The target, a bacterial protein annotated as calpastatin: MAALDRFVEAQSRDYPSVVAELQRGSKRSHWIWYIFPQVAGLGRSETARFYAISTLSEAKAYLAHPLLGARLRECVQLMLCWQPERSAATILGELDAMKLRSSLTLFEAAGGGALFGRAIDGFFEGRRDENTLRIVGLTAPRTK

The starting minibinder: MLTREEIVRLRARRFAEQMKSYGEPEEDVPFYIDQFAEVSREEGYTEEEVAKFRRINEELMAQ

Here is the predicted structure of the unmutated complex.
Amino acid sequence: MAALDRFVEAQSRDYPSVVAELQRGSKRSHWIWYIFPQVAGLGRSETARFYAISTLSEAKAYLAHPLLGARLRECVQLMLCWQPERSAATILGELDAMKLRSSLTLFEAAGGGALFGRAIDGFFEGRRDENTLRIVGLTAPRTK
Amino acid sequence: MLTREEIVRLRARRFAEQMKSYGEPEEDVPFYIDQFAEVSREEGYTEEEVAKFRRINEELMAQ
Repeated sequence: MAALDRFVEAQSRDYPSVVAELQRGSKRSHWIWYIFPQVAGLGRSETARFYAISTLSEAKAYLAHPLLGARLRECVQLMLCWQPERSAATILGELDAMKLRSSLTLFEAAGGGALFGRAIDGFFEGRRDENTLRIVGLTAPRTK
Repeated sequence: MLTREEIVRLRARRFAEQMKSYGEPEEDVPFYIDQFAEVSREEGYTEEEVAKFRRINEELMAQ
């Protein structure tokens, strides 16, 4: 299978609903795994493993993908529109807020640019996910 | 305004509720609780508060 087709397929039906939920500041349906993907090893369910990003190279390919990269950045911007009014946990729930932090950390490490760092600063006080960095073989840019 | 203790209980409840909504298998629950504990320590929660997070999540997930 082409490496990222699973994300394109998952988003083909529900992306407008994802945008609508983010615009309202309240997630209502189940989409975290393929909208804010995590590196492999952080989730245990079949769904988490199916949508896991295996390597830093795959994360870079995701960012460079004309549809997926654009959508990822759009979703991060929609989250940021709620700063400082709503926390990530208020928008997504406590479990999914942890997944967001892991995803932002992954894509920042993959070279996604300042947008991801701004989201980590705004939602998580600059705290990168050390588990993600360890899995991809990197040290945190800030050690605290 | 919520007290520190009330915040701890609320976060634990919200975490458990989301695990239940996803139907997380019982065998995976300790793994996610361990991740939540680690994140909570990074956010400055004390070991006593982290222990309370665990206890509340374990109790709620056992229902």

The site on the target combines helical residues, including Trp33, Glu94, Leu95, Asp96, Met98, Lys99 and Arg101, with loop residues such as Lys27, His30, Leu42 through Ser45 and Arg127. The binder meets it with its first two helices. Each mutant is compared with the parent sequence, meaning the best design up to that point. All structures and binding effects here are computed, and none has been tested experimentally.

What does Gln18→Met do? In the binder's first helix, Gln18 hydrogen-bonds to the target's backbone at Leu92, Glu94, Leu95 and Asp96, and to the Asp96 side chain. The mutant ranks far lower, and no reliable bound arrangement emerges. Methionine is similar in length but has no amide, so it probably leaves these polar groups without a partner.

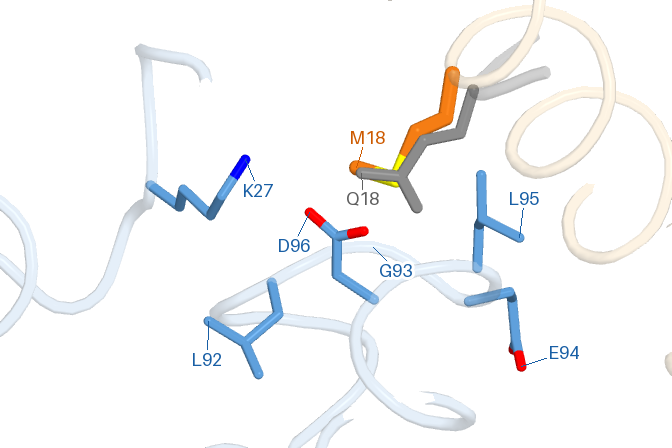
Gln18→Met beside target Leu92 through Asp96, with the old side chain in gray, the new one in orange and target residues in blue. Only one of the repeated predictions is pictured each time, with dashes for its possible hydrogen bonds; the text goes by what most predictions agree on, which may be fewer bonds.

How does Phe31→Leu fare, where the ring in the binder's second helix rests against target Leu42 and Arg44? Computed binding goes up, and this mutant becomes the parent sequence. Leu31 lies against Gly43 and Arg44, while binder Glu24 gains a salt bridge to target Lys99 and binder Pro25 reaches Ser45. Some contacts disappear, including the salt bridge from binder Glu43 to Arg127. A smaller hydrophobic side chain may let the binder settle more comfortably against this loop.

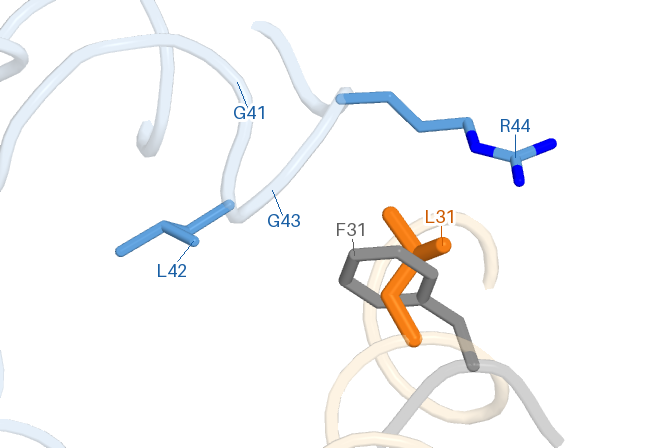
Phe31→Leu next to target Leu42, Gly43 and Arg44.

What follows from Gln35→Ala? This second-helix glutamine hydrogen-bonds to the backbone of target Leu42 and leans on Met98. The mutant is predicted to bind much more weakly, and its placement on the target is uncertain. Alanine presumably lacks both the reach and the polar tip to serve here.

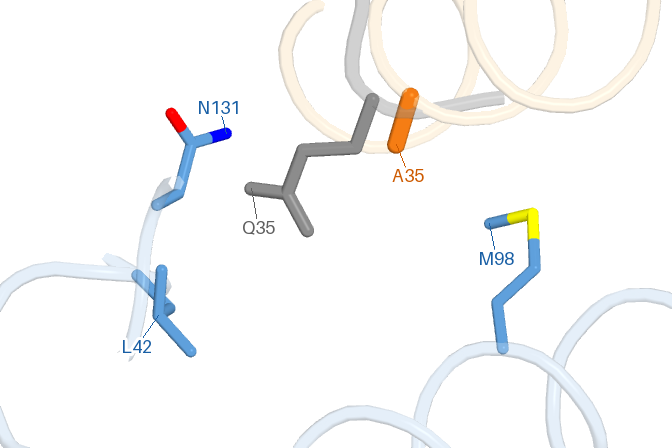
Gln35→Ala with target Leu42, Met98 and Asn131.

Does Arg14→Asn matter, given that this first-helix arginine only grazes target Glu94? The mutant ranks higher and takes over as the parent sequence. Asn14 sits against Glu94 and hydrogen-bonds to its backbone, and binder Glu24 picks up target Trp33. A short, well-placed amide seems more useful than a long positive side chain that is hardly engaged, even beside an acidic residue.

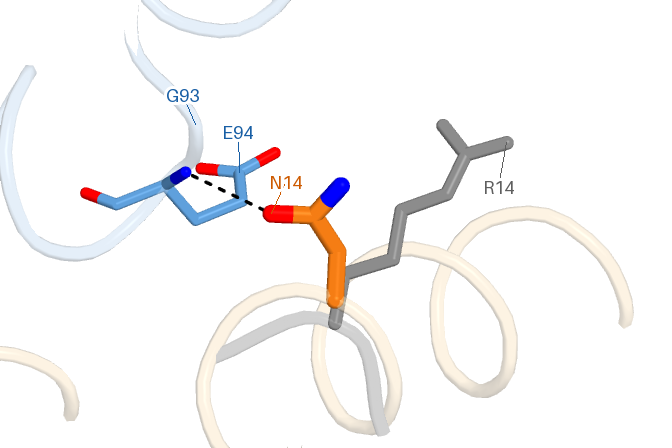
Arg14→Asn near target Gly93 and Glu94.

What happens with Tyr32→Asp, at a second-helix position whose ring covers target Leu95, Met98 and Lys99? Computed binding drops sharply, and the model finds no dependable way to dock the binder. Aspartate might seem a match for Lys99, but it probably strips the cover from a hydrophobic patch and puts a charge there instead.

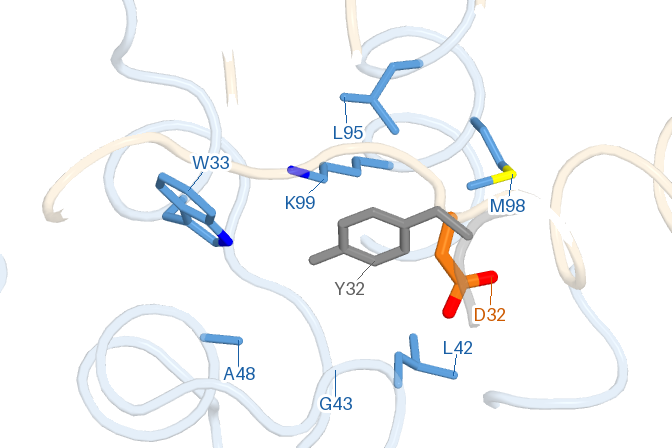
Tyr32→Asp, overlaid on the parent's pose, among target residues including Leu95, Met98 and Lys99.

And Phe15→Leu? From the first helix, Phe15 contacts target Glu94, Leu95 and Met98. This mutant ranks worse. Leu15 keeps Glu94 and Leu95 but falls short of Met98. Binder Tyr22 gains packing, while binder Asp28 loses a hydrogen bond to target Ser45. The shorter reach may be a cost in this sequence, though the changes elsewhere make the cause hard to isolate.

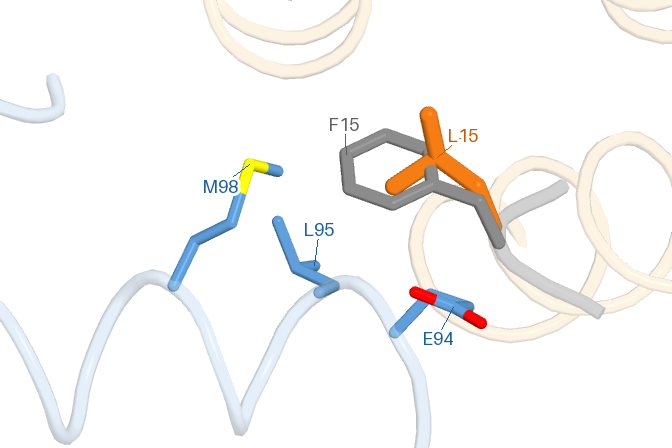
Phe15→Leu facing target Glu94, Leu95 and Met98.

How does Gln35→Ala behave now that the parent sequence carries Asn14? The glutamine still bonds to the backbone of target Leu42 and touches Met98. Once again the mutant ranks far worse. Ala35 scarcely reaches Met98, the binder shifts, and its Met19 and Glu24 lose contact with target Leu95. This suggests that Gln35 helps position the binder as a whole.

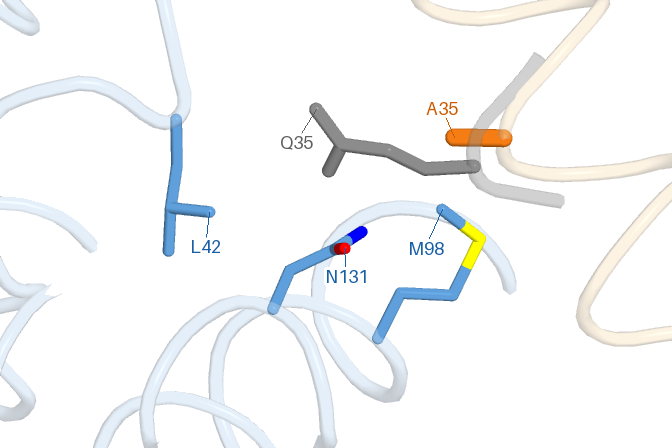
Gln35→Ala in the Asn14 background, with target Leu42, Met98 and Asn131.

What is the effect of Glu27→Asp, which shortens a second-helix side chain lying against target Ser45? Computed binding is essentially unchanged, and the parent sequence stays. Asp27 makes no lasting target contact. Elsewhere, gains by binder Ser21 and Tyr22 accompany losses by Glu24 and Asp28. The glutamate's contact with Ser45 appears to be dispensable.

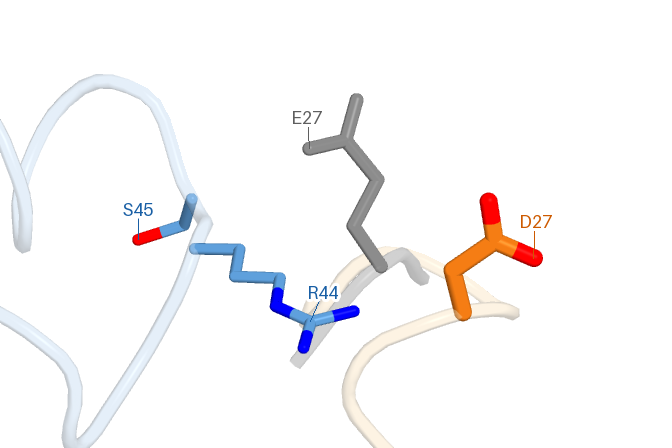
Glu27→Asp beside target Arg44 and Ser45.

Where does Phe15→Ile + Gln35→Leu + Val39→Gln land? All three original residues touch target Met98, with Phe15 also meeting Glu94 and Leu95, and Gln35 bonding to the Leu42 backbone. The combination is predicted to diminish binding greatly. Ile15 loses Leu95, Leu35 keeps Met98 without the hydrogen bond, and Gln39 only brushes Glu94, Met98 and Arg101. Disturbing so much around Met98 is a plausible cause, but no single mutation can be blamed.

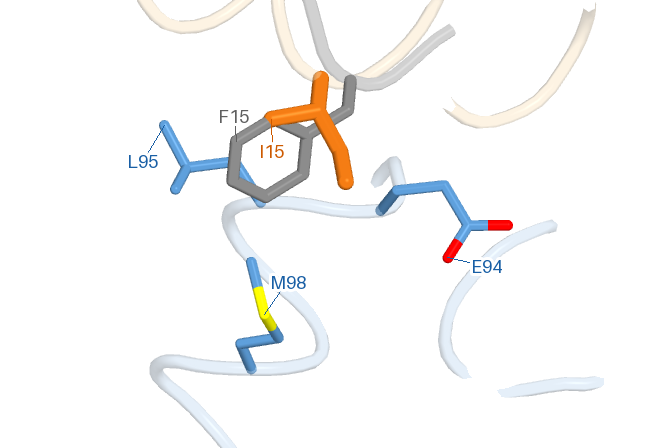
Phe15→Ile, one mutation of the three, with target Glu94, Leu95 and Met98.

What about Asn14→Gln, which lengthens the side chain bonded to the backbone of target Glu94 by one methylene? The mutant ranks much lower. Gln14 loses the hydrogen bond and, like the original arginine, makes only glancing contact with Glu94. The amide apparently has to sit at just the right distance from the helix.

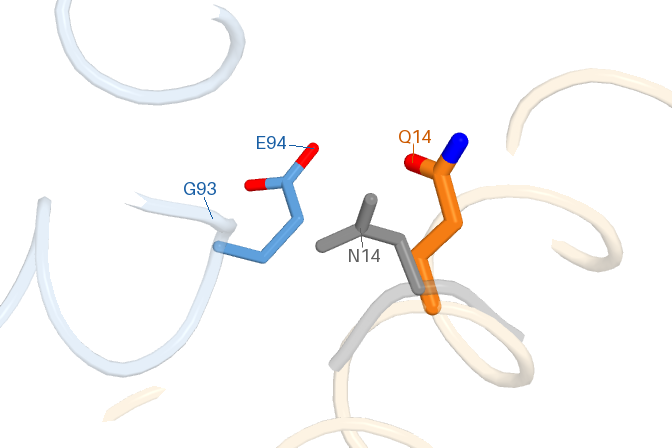
Asn14→Gln near target Gly93 and Glu94.

How does Glu27→Tyr compare, placing a ring where glutamate touches target Ser45? Predicted binding is far weaker. Tyr27 contacts both Arg44 and Ser45, and binder Asp28 gains Arg44, but Asp28 loses its packing on Ser45 and binder Leu31 loses Arg44. Since aspartate is tolerated, the ring may crowd its neighbors, or the negative charge near Arg44 may matter.

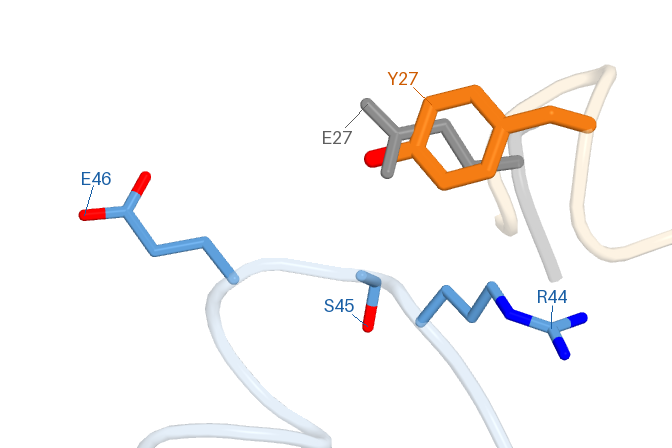
Glu27→Tyr alongside target Arg44, Ser45 and Glu46.

What comes of Gln18→His + Tyr22→Phe + Tyr32→Phe? Gln18 bonds to the target backbone from Leu92 to Asp96. Tyr22, in the first helix, bonds to Lys27 and rests on His30, and Tyr32 covers Leu95, Met98 and Lys99. Computed binding goes down steeply. His18 keeps a hydrogen bond to Asp96 but none to the backbone, Phe22 cannot bond to Lys27, and Phe32 trades Met98 for Trp33. Binder Arg11 and Asn14 also lose contacts with Glu94. The missing hydrogen bonds are a likely cause, though the mutations' separate shares are unknown.

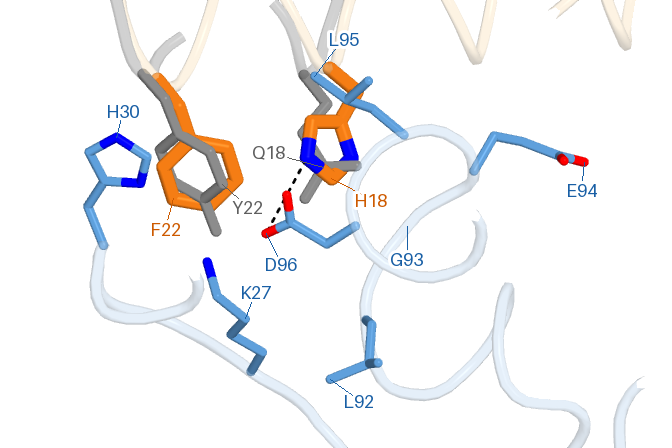
Gln18→His and Tyr22→Phe with target Lys27, His30 and Leu92 through Asp96.

How does Phe15→Leu + Ser40→Val + Phe53→Met turn out? Phe15 touches target Glu94, Leu95 and Met98, whereas Ser40 in the second helix and Phe53 in the third have no stable contact with the target. This mutant is predicted to bind more tightly and becomes the parent sequence. Leu15 again touches only Glu94 and Leu95, and Val40 and Met53 stay off the interface. Binder Tyr22 gains Trp33 and Leu95, the backbone of binder Glu27 bonds to Arg44, and binder Asp28 releases Ser45. Because Leu15 alone ranks worse, the gain seems to need one or both of the other mutations. They may adjust the binder's own packing, but the contacts do not settle this.

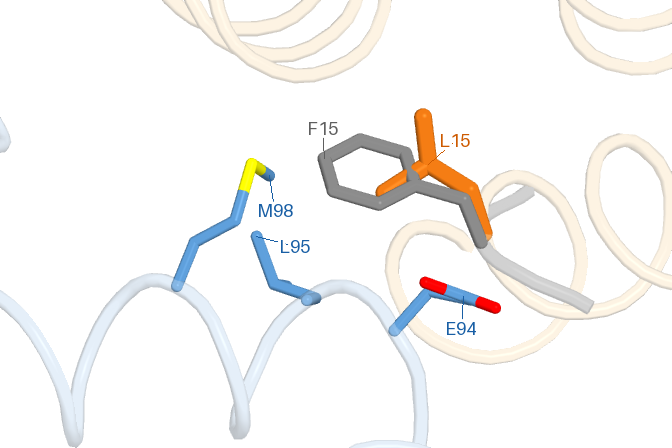
Phe15→Leu, as part of the triple mutant, with target Glu94, Leu95 and Met98.

What does Asn14→Ser + Tyr22→Asp + Glu42→Met bring? Asn14 bonds to the backbone of target Glu94. Tyr22 now bonds to Lys27 and Asp96 while nestling against His30, Trp33 and Leu95. Glu42, in the binder's second helix, forms a salt bridge with Arg101 and contacts Arg127. The mutant ranks far worse. Ser14 hardly meets Glu94, and Asp22 bonds to His30 but brings its negative charge close to Asp96. Met42 still touches Arg127 but loses the salt bridge, which binder Glu38 takes up. Charge repulsion and lost polar contacts could each contribute.

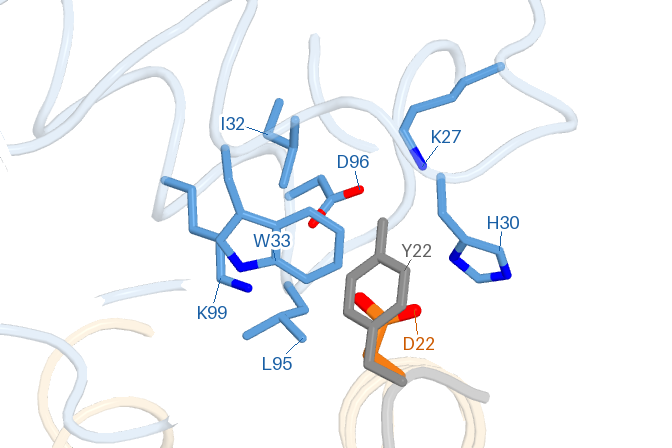
Tyr22→Asp, one mutation of the three, among target residues including Lys27, His30, Trp33 and Asp96.

What results from Gln35→Phe, in a parent sequence where the glutamine's only steady contact is target Met98? Computed binding falls a long way. Phe35 merely skims Met98 and Asn131, and binder Tyr32 loses its hydrogen bond to Lys99. The Leu42 hydrogen bond is already absent from this parent, so it cannot be the whole reason glutamine is favored. Its slim, flexible shape probably matters too.

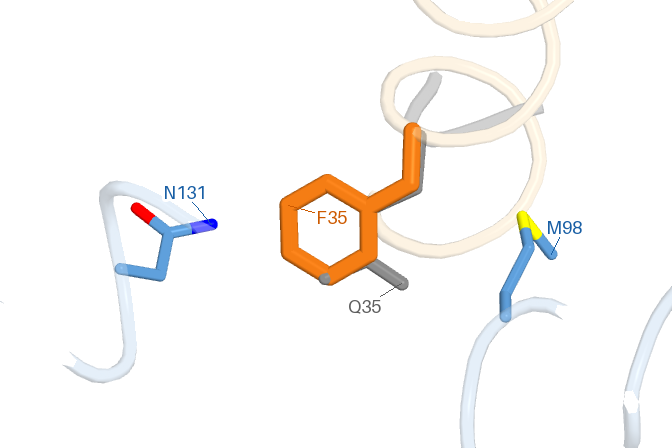
Gln35→Phe near target Met98 and Asn131.

How does Leu15→Lys do, at a position that lies against target Glu94 and Leu95? The mutant is predicted to bind far more weakly. The binder adopts a different pose, in which Lys15 forms a salt bridge with target Glu85. A charge is probably unwelcome against hydrophobic Leu95, and the new salt bridge does not appear to make up for the original fit.

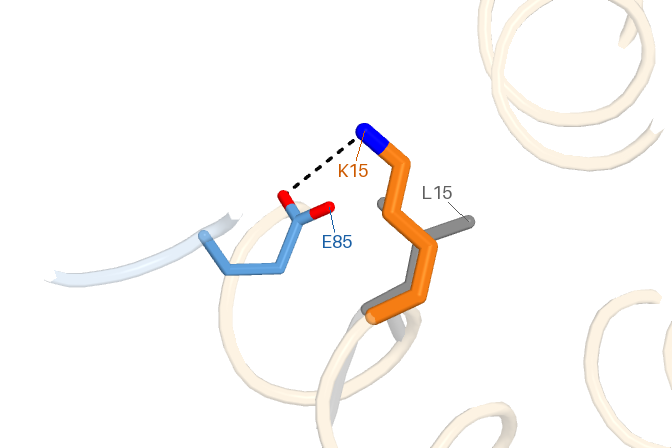
Leu15→Lys with target Glu85, showing the parent binder overlaid on the mutant's pose.

The best design overall carries Arg14→Asn + Phe15→Leu + Phe31→Leu + Ser40→Val + Phe53→Met. It ranks far higher than the starting design, and its interface is modeled with confidence.

Its sequence: MLTREEIVRLRARNLAEQMKSYGEPEEDVPLYIDQFAEVVREEGYTEEEVAKMRRINEELMAQ

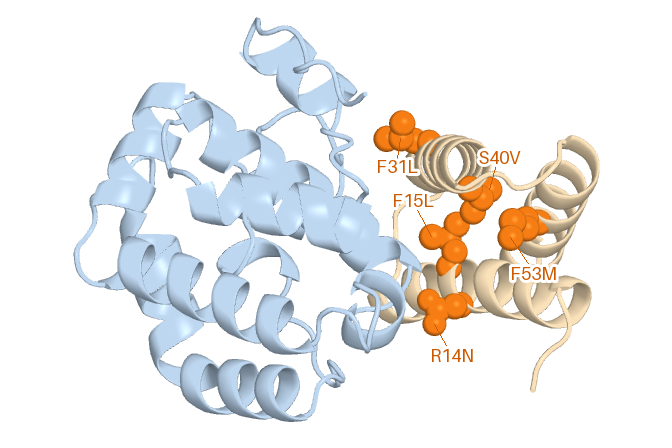
The final complex, with the target in pale blue, the binder in pale orange and the side chains that differ from the start as orange spheres.

Against this target, the predictions favor precisely sized amides along the stretch from Leu92 to Asp96: glutamine at binder position 18 and asparagine at 14, both bonding to the target's backbone. Around target Leu95 and Met98 they favor a largely uncharged surface, made of Tyr32, Gln35 and a hydrophobic residue at 15, where leucine comes out ahead of phenylalanine only in the company of Val40 and Met53. Leucine is preferred to phenylalanine at 31, and position 27 accepts either acidic residue.

Other binder residues are retained without being tested singly. Tyr22 joins ring packing on target His30 and Trp33 to hydrogen bonds with Lys27 and Asp96, and Phe36 and Val39 cover Met98. Arg11, Asp28 and Glu42 pair with target Glu94, Arg44 and Arg101, respectively.

The predictions argue against lysine at 15, aspartate at 32, a bulky ring at 27, a longer side chain at 14 and replacement of the glutamines at 18 and 35. An acidic residue at 22, close to target Asp96, also looks risky, although it appears only in a combined mutant.